The target is a RES domain-containing protein from an Eisenbacteria bacterium. Its site comprises a largely hydrophobic N-terminal helix, the loops that follow it, and a neighboring patch of strands.

Target sequence: MPAAEFLIQHLSRTLWDPVNPRQLGSLDSTLRARVNGEIYRFATAATLARFQREPRRWCGVVRDPVCGICFIPERSSPSIEWVDGPYFFACDSTRTEFCRNPVLYAIERDY

The starting binder, a helical miniprotein of 81 residues, has the sequence: SSKEREYRRLLRLQLREMRRFVEAVEGISDEIRAGAIAEIARIRADLAAGASLQALQEKELKLLTEFGSHLTDDQIVEASQ

The two are predicted to dock like this:
Amino acid sequence: MPAAEFLIQHLSRTLWDPVNPRQLGSLDSTLRARVNGEIYRFATAATLARFQREPRRWCGVVRDPVCGICFIPERSSPSIEWVDGPYFFACDSTRTEFCRNPVLYAIERDY
Amino acid sequence: SSKEREYRRLLRLQLREMRRFVEAVEGISDEIRAGAIAEIARIRADLAAGASLQALQEKELKLLTEFGSHLTDDQIVEASQ
Repeated sequence: MPAAEFLIQHLSRTLWDPVNPRQLGSLDSTLRARVNGEIYRFATAATLARFQREPRRWCGVVRDPVCGICFIPERSSPSIEWVDGPYFFACDSTRTEFCRNPVLYAIERDY
Repeated sequence: SSKEREYRRLLRLQLREMRRFVEAVEGISDEIRAGAIAEIARIRADLAAGASLQALQEKELKLLTEFGSHLTDDQIVEASQ
């Protein structure tokens, strides 16, 4: 994936649609998703749906909620579904630790 | 409108995050870094002057595309720490 596309997804995700960055994401809570507690906003239901089918493709850099390491989720990255969306992990051991104490690690941003 | 104010608040925060990211990136020339910092400053000035969100978006997207063309995925991940 071109680094420029990836950088856009990473640095603009709180305001611009990660699937179509030429459009502002809506402030409407129905056009919103989370990955690793970070908010992603969408201009349309169609771009939200595309994101939700493949969050790893669109989410940019995420932070492992247990060990704090930033990484790019890969197909093999361990994951768990949480109430608002997936958490991806840098390794199996941090996923295991998350499962033991999810409330401790599942800190969600408001913006 | 209240939505407009919120979008402008979010953009201001995003521009601060972008500046911090550009300052943290390793492995690029001082010239590339300084150019990105200067463009962020111009966008912040335009935001303060009341430029439209669409105009600001176009500048931001151009900046991220151009700056990102100098980076590898590893550099982006390291600067995100």

All structures here are computed, and each effect on binding is a judgment drawn from the predicted interface, with nothing measured. Each step makes one or more replacements in the working design, the best binder so far, and is compared with it.

The first step combines Glu6→Asp, Tyr7→Trp, Leu10→Phe and Met18→Leu in the binder's first helix. Glu6 rests on target Leu27, Leu10 on target Leu15 and Met18 on target Leu11, while Tyr7 lies against the target's Leu15, Leu24 and Leu27 and hydrogen-bonds to its Gly25 backbone. Predicted binding is far weaker, and the variant is dropped. It cannot be placed reliably on the target. The larger rings may crowd the leucine patch, but no single replacement can be blamed.

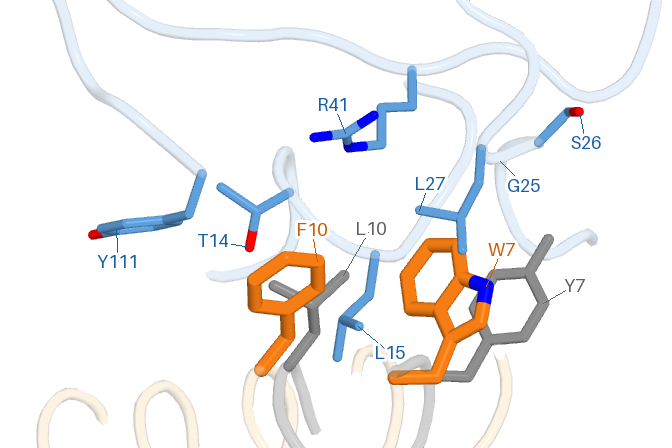
Tyr7→Trp and Leu10→Phe near target Leu15, Gly25 and Leu27, with old side chains in gray, new ones in orange and target residues in blue. In every panel, a dashed line is a polar contact in that particular model; the text follows the consensus of the predictions, so the two can differ.

The next step makes Glu60→Gln, Leu64→Met and Gly68→Pro in the third helix and Leu71→Tyr in the following loop. Glu60 hydrogen-bonds to target Trp16, Leu64 sits against target Leu7, Ile8 and Leu11, and the other two graze the target helix. The modelled interface deteriorates sharply, and the set is discarded. The binder sits differently, with Gln60 on target Ser12 and Trp16, Met64 on target Pro21 and Tyr71 on target Gln9. Proline may distort the binder helix, although its effect is not isolated.

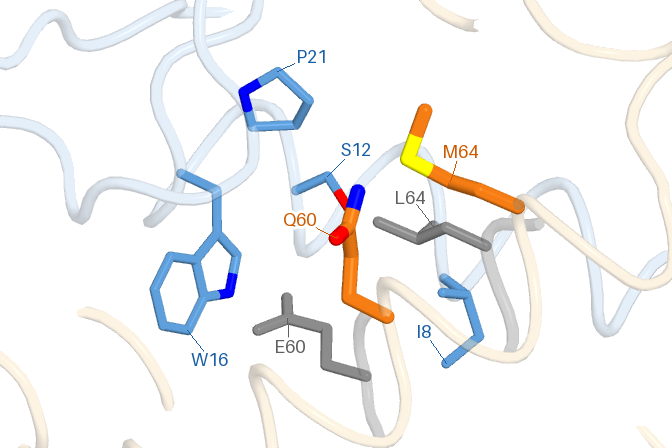
Glu60→Gln and Leu64→Met near target Ile8, Ser12, Trp16 and Pro21, with the old binder laid onto the new pose.

In the fourth helix, Ser80→Ile replaces a serine that hydrogen-bonds to target His10 and touches target Cys70. This is computed to be strongly unfavorable, so serine stays. Isoleucine reaches target His10, Val61 and Cys70 but has no hydroxyl, and its branched bulk is probably too much for the space.

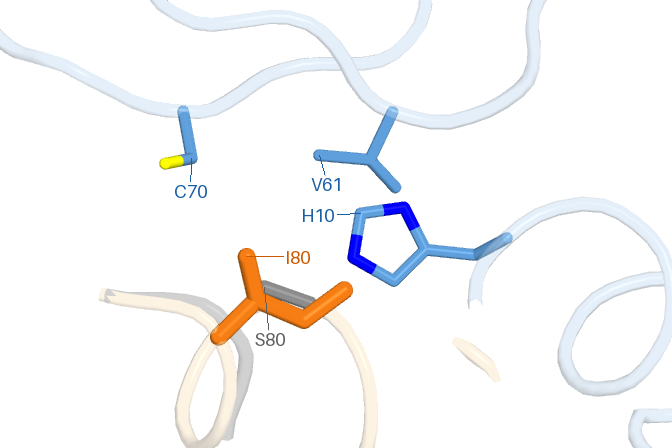
Ser80→Ile beside target His10, Val61 and Cys70.

Tyr7→Asn changes only the first-helix residue that spans target Leu15, Leu24 and Leu27 and bonds to the target's Gly25 backbone. The replacement is predicted to be very damaging and is not kept. Asparagine scarcely reaches the leucines, and binder Ser80 loses target Cys70. A short amide apparently cannot supply the ring's hydrophobic surface or the reach of its hydroxyl.

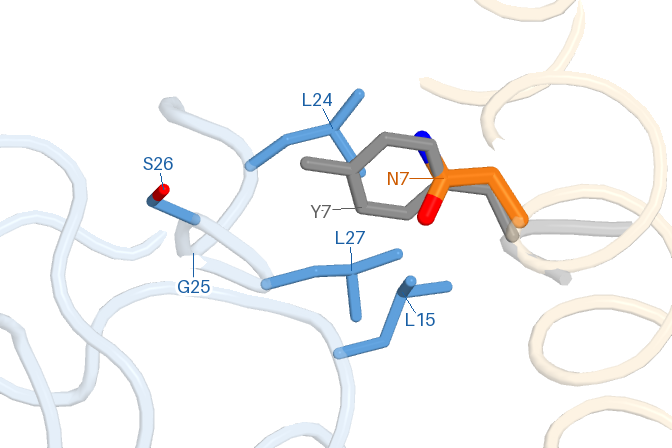
Tyr7→Asn among target Leu15, Leu24, Gly25 and Leu27.

Ile76→Gln alters a fourth-helix residue nestled against target Ala3, Phe6 and Leu7. Predicted binding is much weaker, and isoleucine remains. No dependable binding geometry emerges, plausibly because a polar amide is costly to bury against this nonpolar face.

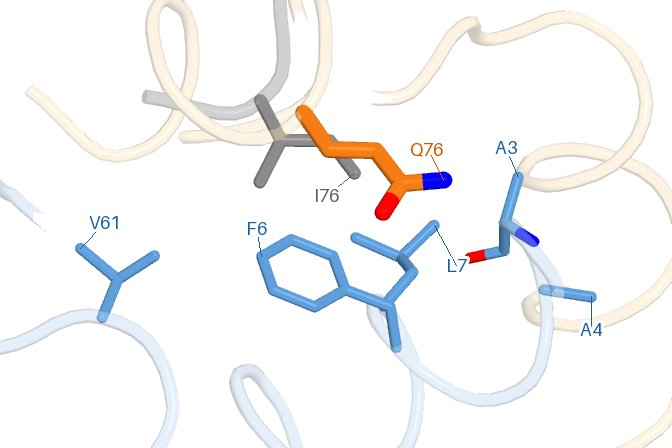
Ile76→Gln near target Ala3, Phe6 and Leu7.

Leu11→Ala and Ser80→Ala come together. Binder Leu11, in the first helix, contacts target Leu15, while Ser80 meets target His10 and Cys70. The modelled interface improves, and both alanines enter the working design. Ala11 only brushes target Leu15, and Ala80 gives up the hydrogen bond to fit against target Val61 and Cys70. Binder Leu10 gains target Thr14 and Arg41, and binder Gln14 also reaches that threonine, although binder Glu60 loses its bond to target Trp16. A methyl group may suit the strand patch, but either replacement could account for the gain.

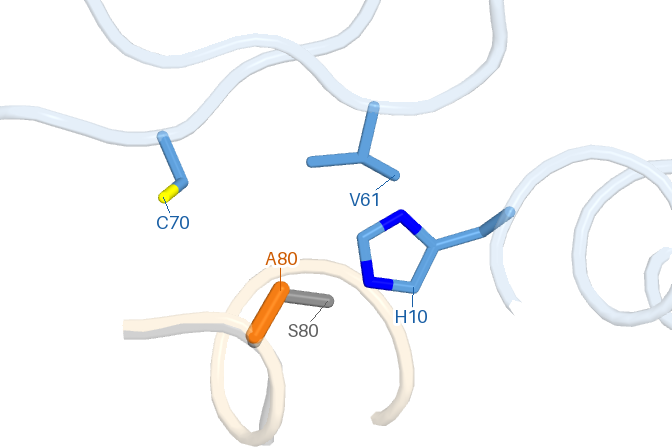
Ser80→Ala beside target His10, Val61 and Cys70.

The following step joins Leu10→Ser with Glu60→Thr, Phe67→Lys and Gly68→Val in the third helix. Leu10 lies on target Thr14, Leu15 and Arg41. The others make glancing contact, Glu60 with target Trp16 and Phe67 and Gly68 with the target helix. Together they are predicted to be harmful and are set aside. Ser10 keeps only target Leu15, Thr60 and Lys67 find no lasting partner, and Val68 meets target Leu7. Binder Leu13 and Gln14 also lose contacts. Reduced packing along the first helix may outweigh gains elsewhere, including a salt bridge from binder Glu58 to target Arg22.

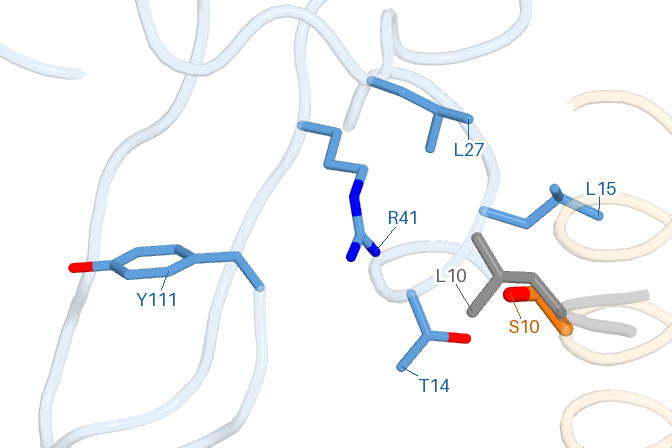
Leu10→Ser near target Thr14, Leu15 and Arg41.

Another combination is Phe21→Leu, Glu60→Gln, Gly68→Leu and Leu71→Phe. Phe21, in the first helix, covers target Leu7, His10 and Leu11, whereas Glu60 skims target Trp16, and Gly68 and Leu71 skim the target helix. Predicted binding is weaker, leaving the working design unchanged. Leu68 now contacts target Ala4, Leu7 and Ile8, but Leu21 retains only target Leu7, and Gln60 and Phe71 hold no consistent contact. Losing the ring at position 21 is one possible cause among several.

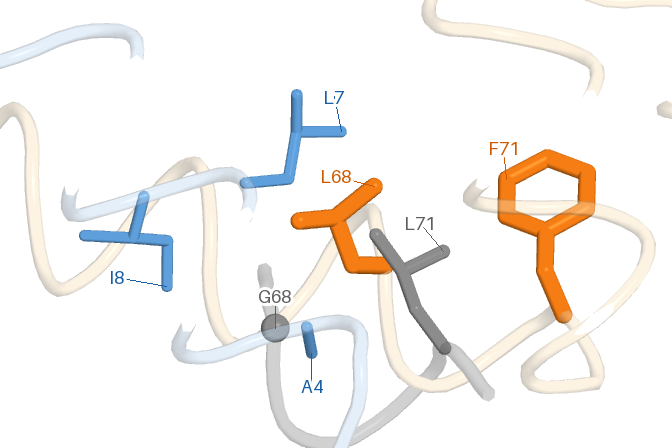
Gly68→Leu and Leu71→Phe with target Ala4, Leu7 and Ile8.

Ala80→Thr revisits the alanine facing target Val61 and Cys70. The change is computed to be unfavorable, and alanine is retained. Threonine restores a hydrogen bond to target His10 and touches target Val61, but loses target Cys70. Since threonine and isoleucine both branch close to the backbone, small size seems to matter more here than hydrogen bonding.

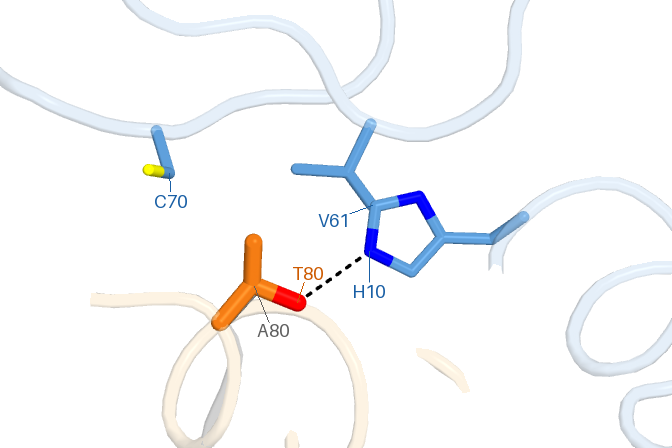
Ala80→Thr beside target His10, Val61 and Cys70.

Asp73→Glu lengthens a fourth-helix acid at the fringe of target Ala3, Phe6 and Ile72. It is predicted to be tolerated, with no clear benefit, and is not adopted. Glutamate reaches target Ile72, but it presumably changes little because it still offers a charge to a nonpolar surface.

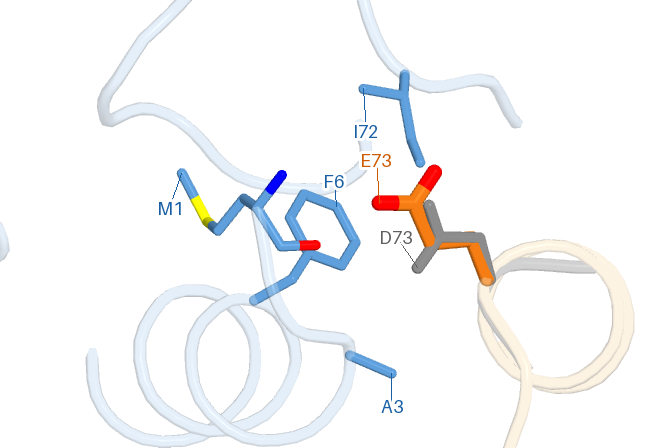
Asp73→Glu near target Ala3, Phe6 and Ile72.

In the third helix, Gln57→Arg replaces a residue that lies against target Trp16 and hydrogen-bonds both to it and to the backbone of target Pro21. Predicted binding is stronger, and Arg57 is carried forward. Arginine keeps the tryptophan packing and the backbone bond, and now bonds to target Ser12. Binder Gln14 and Gln54 engage target Trp16, and binder Glu58 forms a salt bridge with target Arg22, though some first-helix packing is lost. The long side chain, rich in hydrogen-bond donors, probably helps by bridging the target's helix and loop.

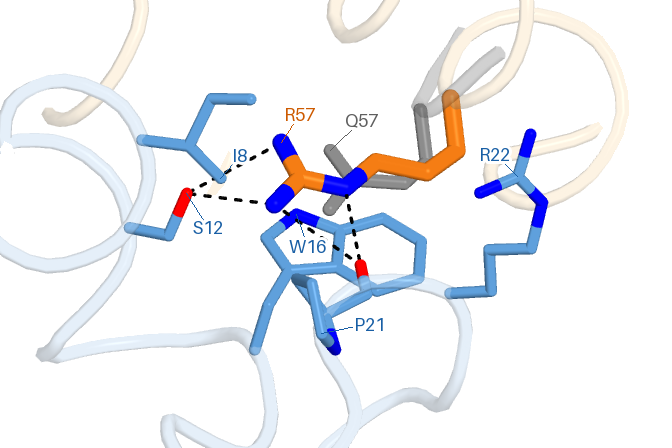
Gln57→Arg among target Ser12, Trp16, Pro21 and Arg22.

Ser52→Thr falls in a binder loop, at a residue with no persistent target contact. Predicted binding is essentially unchanged, and serine stays. Threonine also remains clear of the target, which likely explains the indifference.

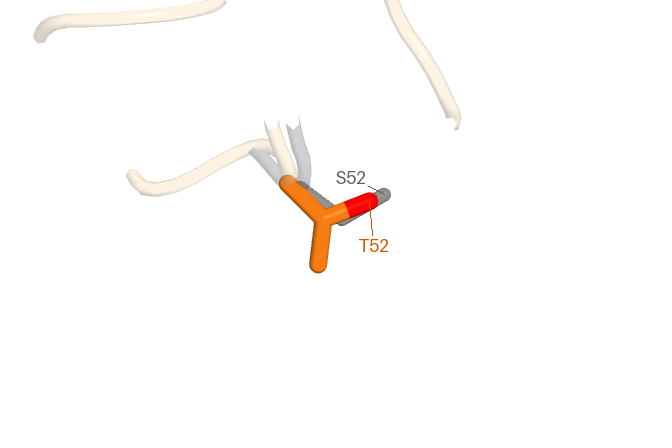
Ser52→Thr, with no target residue close enough to be drawn.

Leu64→Asp changes a third-helix residue that now rests on target Leu7 and Ile8. The modelled interface deteriorates, so leucine is kept. Aspartate still contacts both, adds target Ala4 and is modelled with a hydrogen bond to the target's Ile8 backbone. The cost of stripping water from a carboxylate among hydrophobic neighbors probably exceeds what these contacts return.

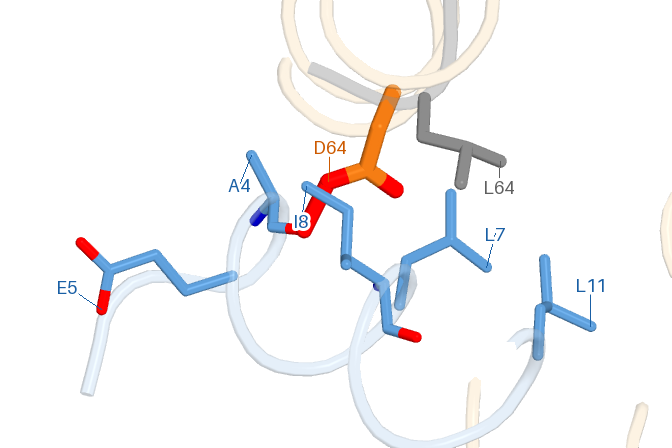
Leu64→Asp against target Ala4, Leu7 and Ile8.

Glu17→Lys reverses a first-helix charge in marginal contact with target Leu11, Arg109 and Tyr111. The reversal is predicted to be harmless but no real advance, and it is left out. Lysine lies along target Tyr111 and hydrogen-bonds to it, while binder Ile76 loses target Phe6. This peripheral position appears to accept either charge.

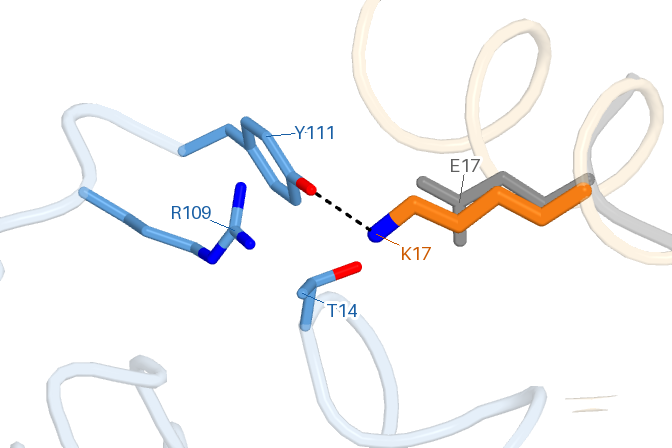
Glu17→Lys near target Thr14, Arg109 and Tyr111.

The next step pairs Ser52→Thr, away from the interface, with Arg57→Gln, at the residue linking target Ser12, Trp16 and Pro21. The pair is computed to be unfavorable and is not taken up. Glutamine again bonds to target Trp16 in place of target Ser12, and Thr52 has no stable partner. Because Ser52→Thr alone makes little difference, the loss of arginine is the likely cause.

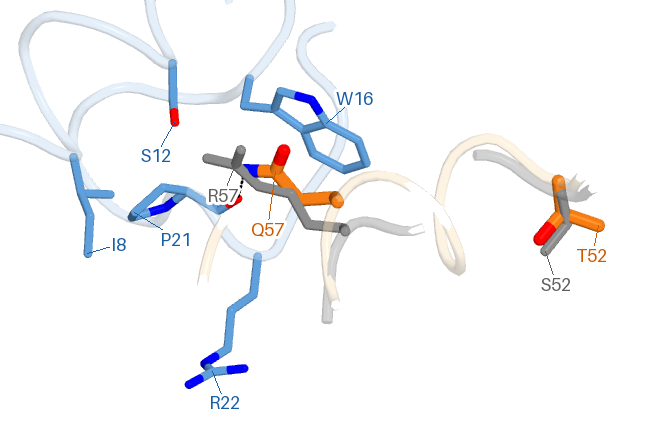
Arg57→Gln and Ser52→Thr, shown with target Ser12, Trp16 and Pro21.

Gln14→Arg, Gln54→Leu, Leu63→Phe and Asp73→Val span the first, third and fourth helices. Gln14 hydrogen-bonds to target Trp16, and Gln54 touches that ring and bonds to the target's Arg22 backbone. Leu63 has no regular target contact, and Asp73 now leans on target Ile72. The set is predicted to be advantageous, and all four join the working design. Arg14 bonds to the backbone of target Leu11 and lies along target Arg13 and Leu15. Leu54 rests on target Trp16, Val73 meets target Ala3 and Phe6, and Phe63 stays off the interface. Arginine's reach and better matching of nonpolar surfaces may both contribute, but their shares cannot be separated.

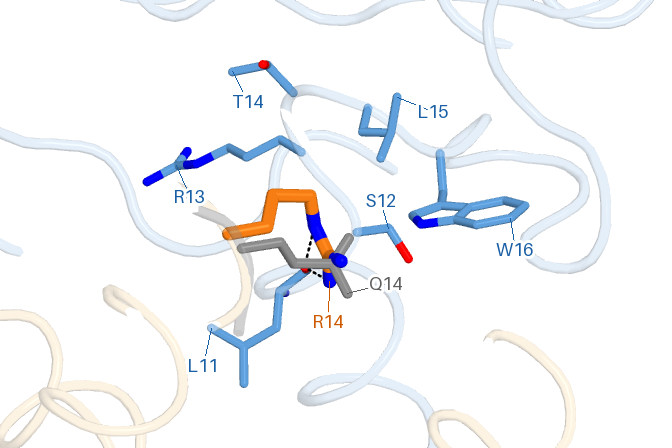
Gln14→Arg beside target Leu11, Arg13, Leu15 and Trp16.

At the binder's C-terminus, Gln81→Trp replaces a residue whose backbone bonds to target Arg63, and which touches target Cys70 and bonds to its backbone. The effect is computed to be about neutral, so glutamine remains. Tryptophan spreads over target His10, Arg13, Glu38, Val61, Arg63 and Cys70, exchanging the earlier hydrogen bonds for one to that valine's backbone. The contacts do not readily explain why such broad coverage brings no gain.

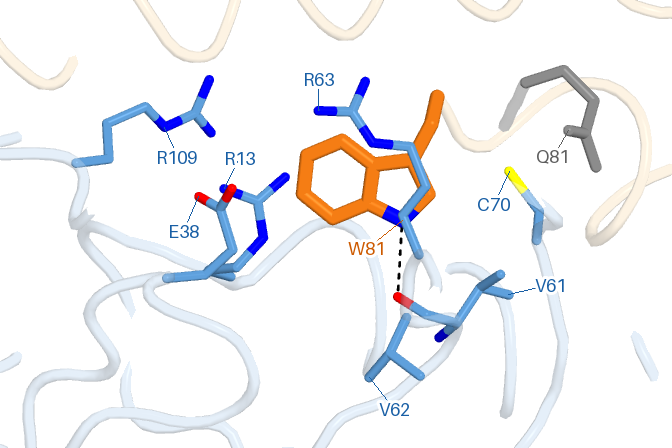
Gln81→Trp among target Arg13, Glu38, Val61, Arg63 and Cys70.

Tyr7→Glu and Ala11→Lys return to the first helix, where Tyr7 engages target Leu15, Leu24, Gly25 and Leu27, and Ala11 lightly touches target Leu15. The modelled interface deteriorates severely, and neither is kept. The binder no longer has a trustworthy placement. Charges probably suit this leucine patch poorly, and the earlier Tyr7→Asn result suggests that losing the tyrosine could be enough.

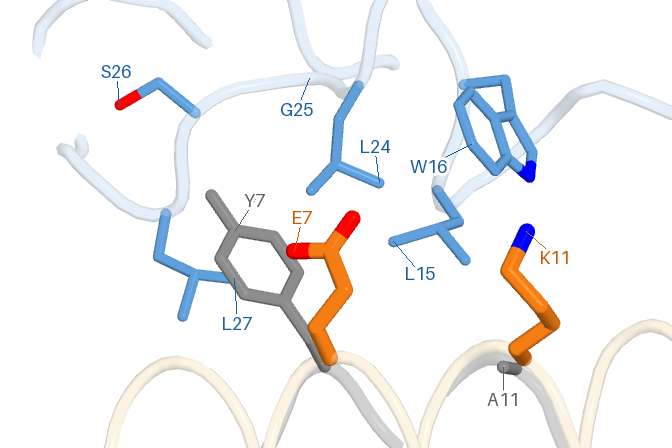
Tyr7→Glu and Ala11→Lys near target Leu15, Leu24 and Leu27, with the variant laid onto the earlier design's pose.

The best design overall carries Leu11→Ala, Gln14→Arg, Gln54→Leu, Gln57→Arg, Leu63→Phe, Asp73→Val and Ser80→Ala. Its interface is modelled with confidence, and its predicted binding is far stronger than that of the starting binder.

Its sequence is: SSKEREYRRLARLRLREMRRFVEAVEGISDEIRAGAIAEIARIRADLAAGASLLALREKELKFLTEFGSHLTVDQIVEAAQ

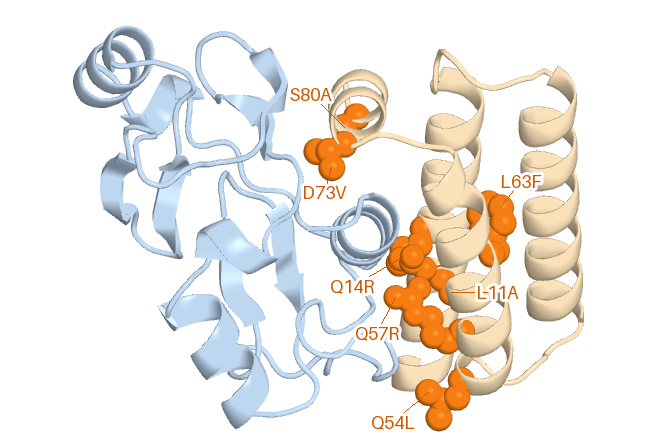
The whole final complex, with the target in pale blue, the binder in pale orange and side chains that differ from the start as orange spheres.

Against this target, the predictions favor a binder with hydrophobic anchors: tyrosine at position 7 for target Leu15, Leu24 and Leu27 and the nearby backbone, leucine at 64 for target Leu7 and Ile8, and isoleucine at 76 for target Ala3, Phe6 and Leu7. They also favor arginine at 57, linking target Ser12, Trp16 and Pro21, and a small residue such as alanine at 80, facing target Val61. Binder Arg14, Leu54 and Val73 are supported only as part of a group, and the case for keeping binder Leu10 and Phe21 likewise rests on combined replacements. The predictions disfavor short polar or charged side chains at the anchors and branched ones at 80, while showing little preference among the residues tried at 17, 52 and 81. Added contacts alone do not ensure stronger predicted binding, which appears to depend more on matching each side chain's size and polarity to the surface it faces.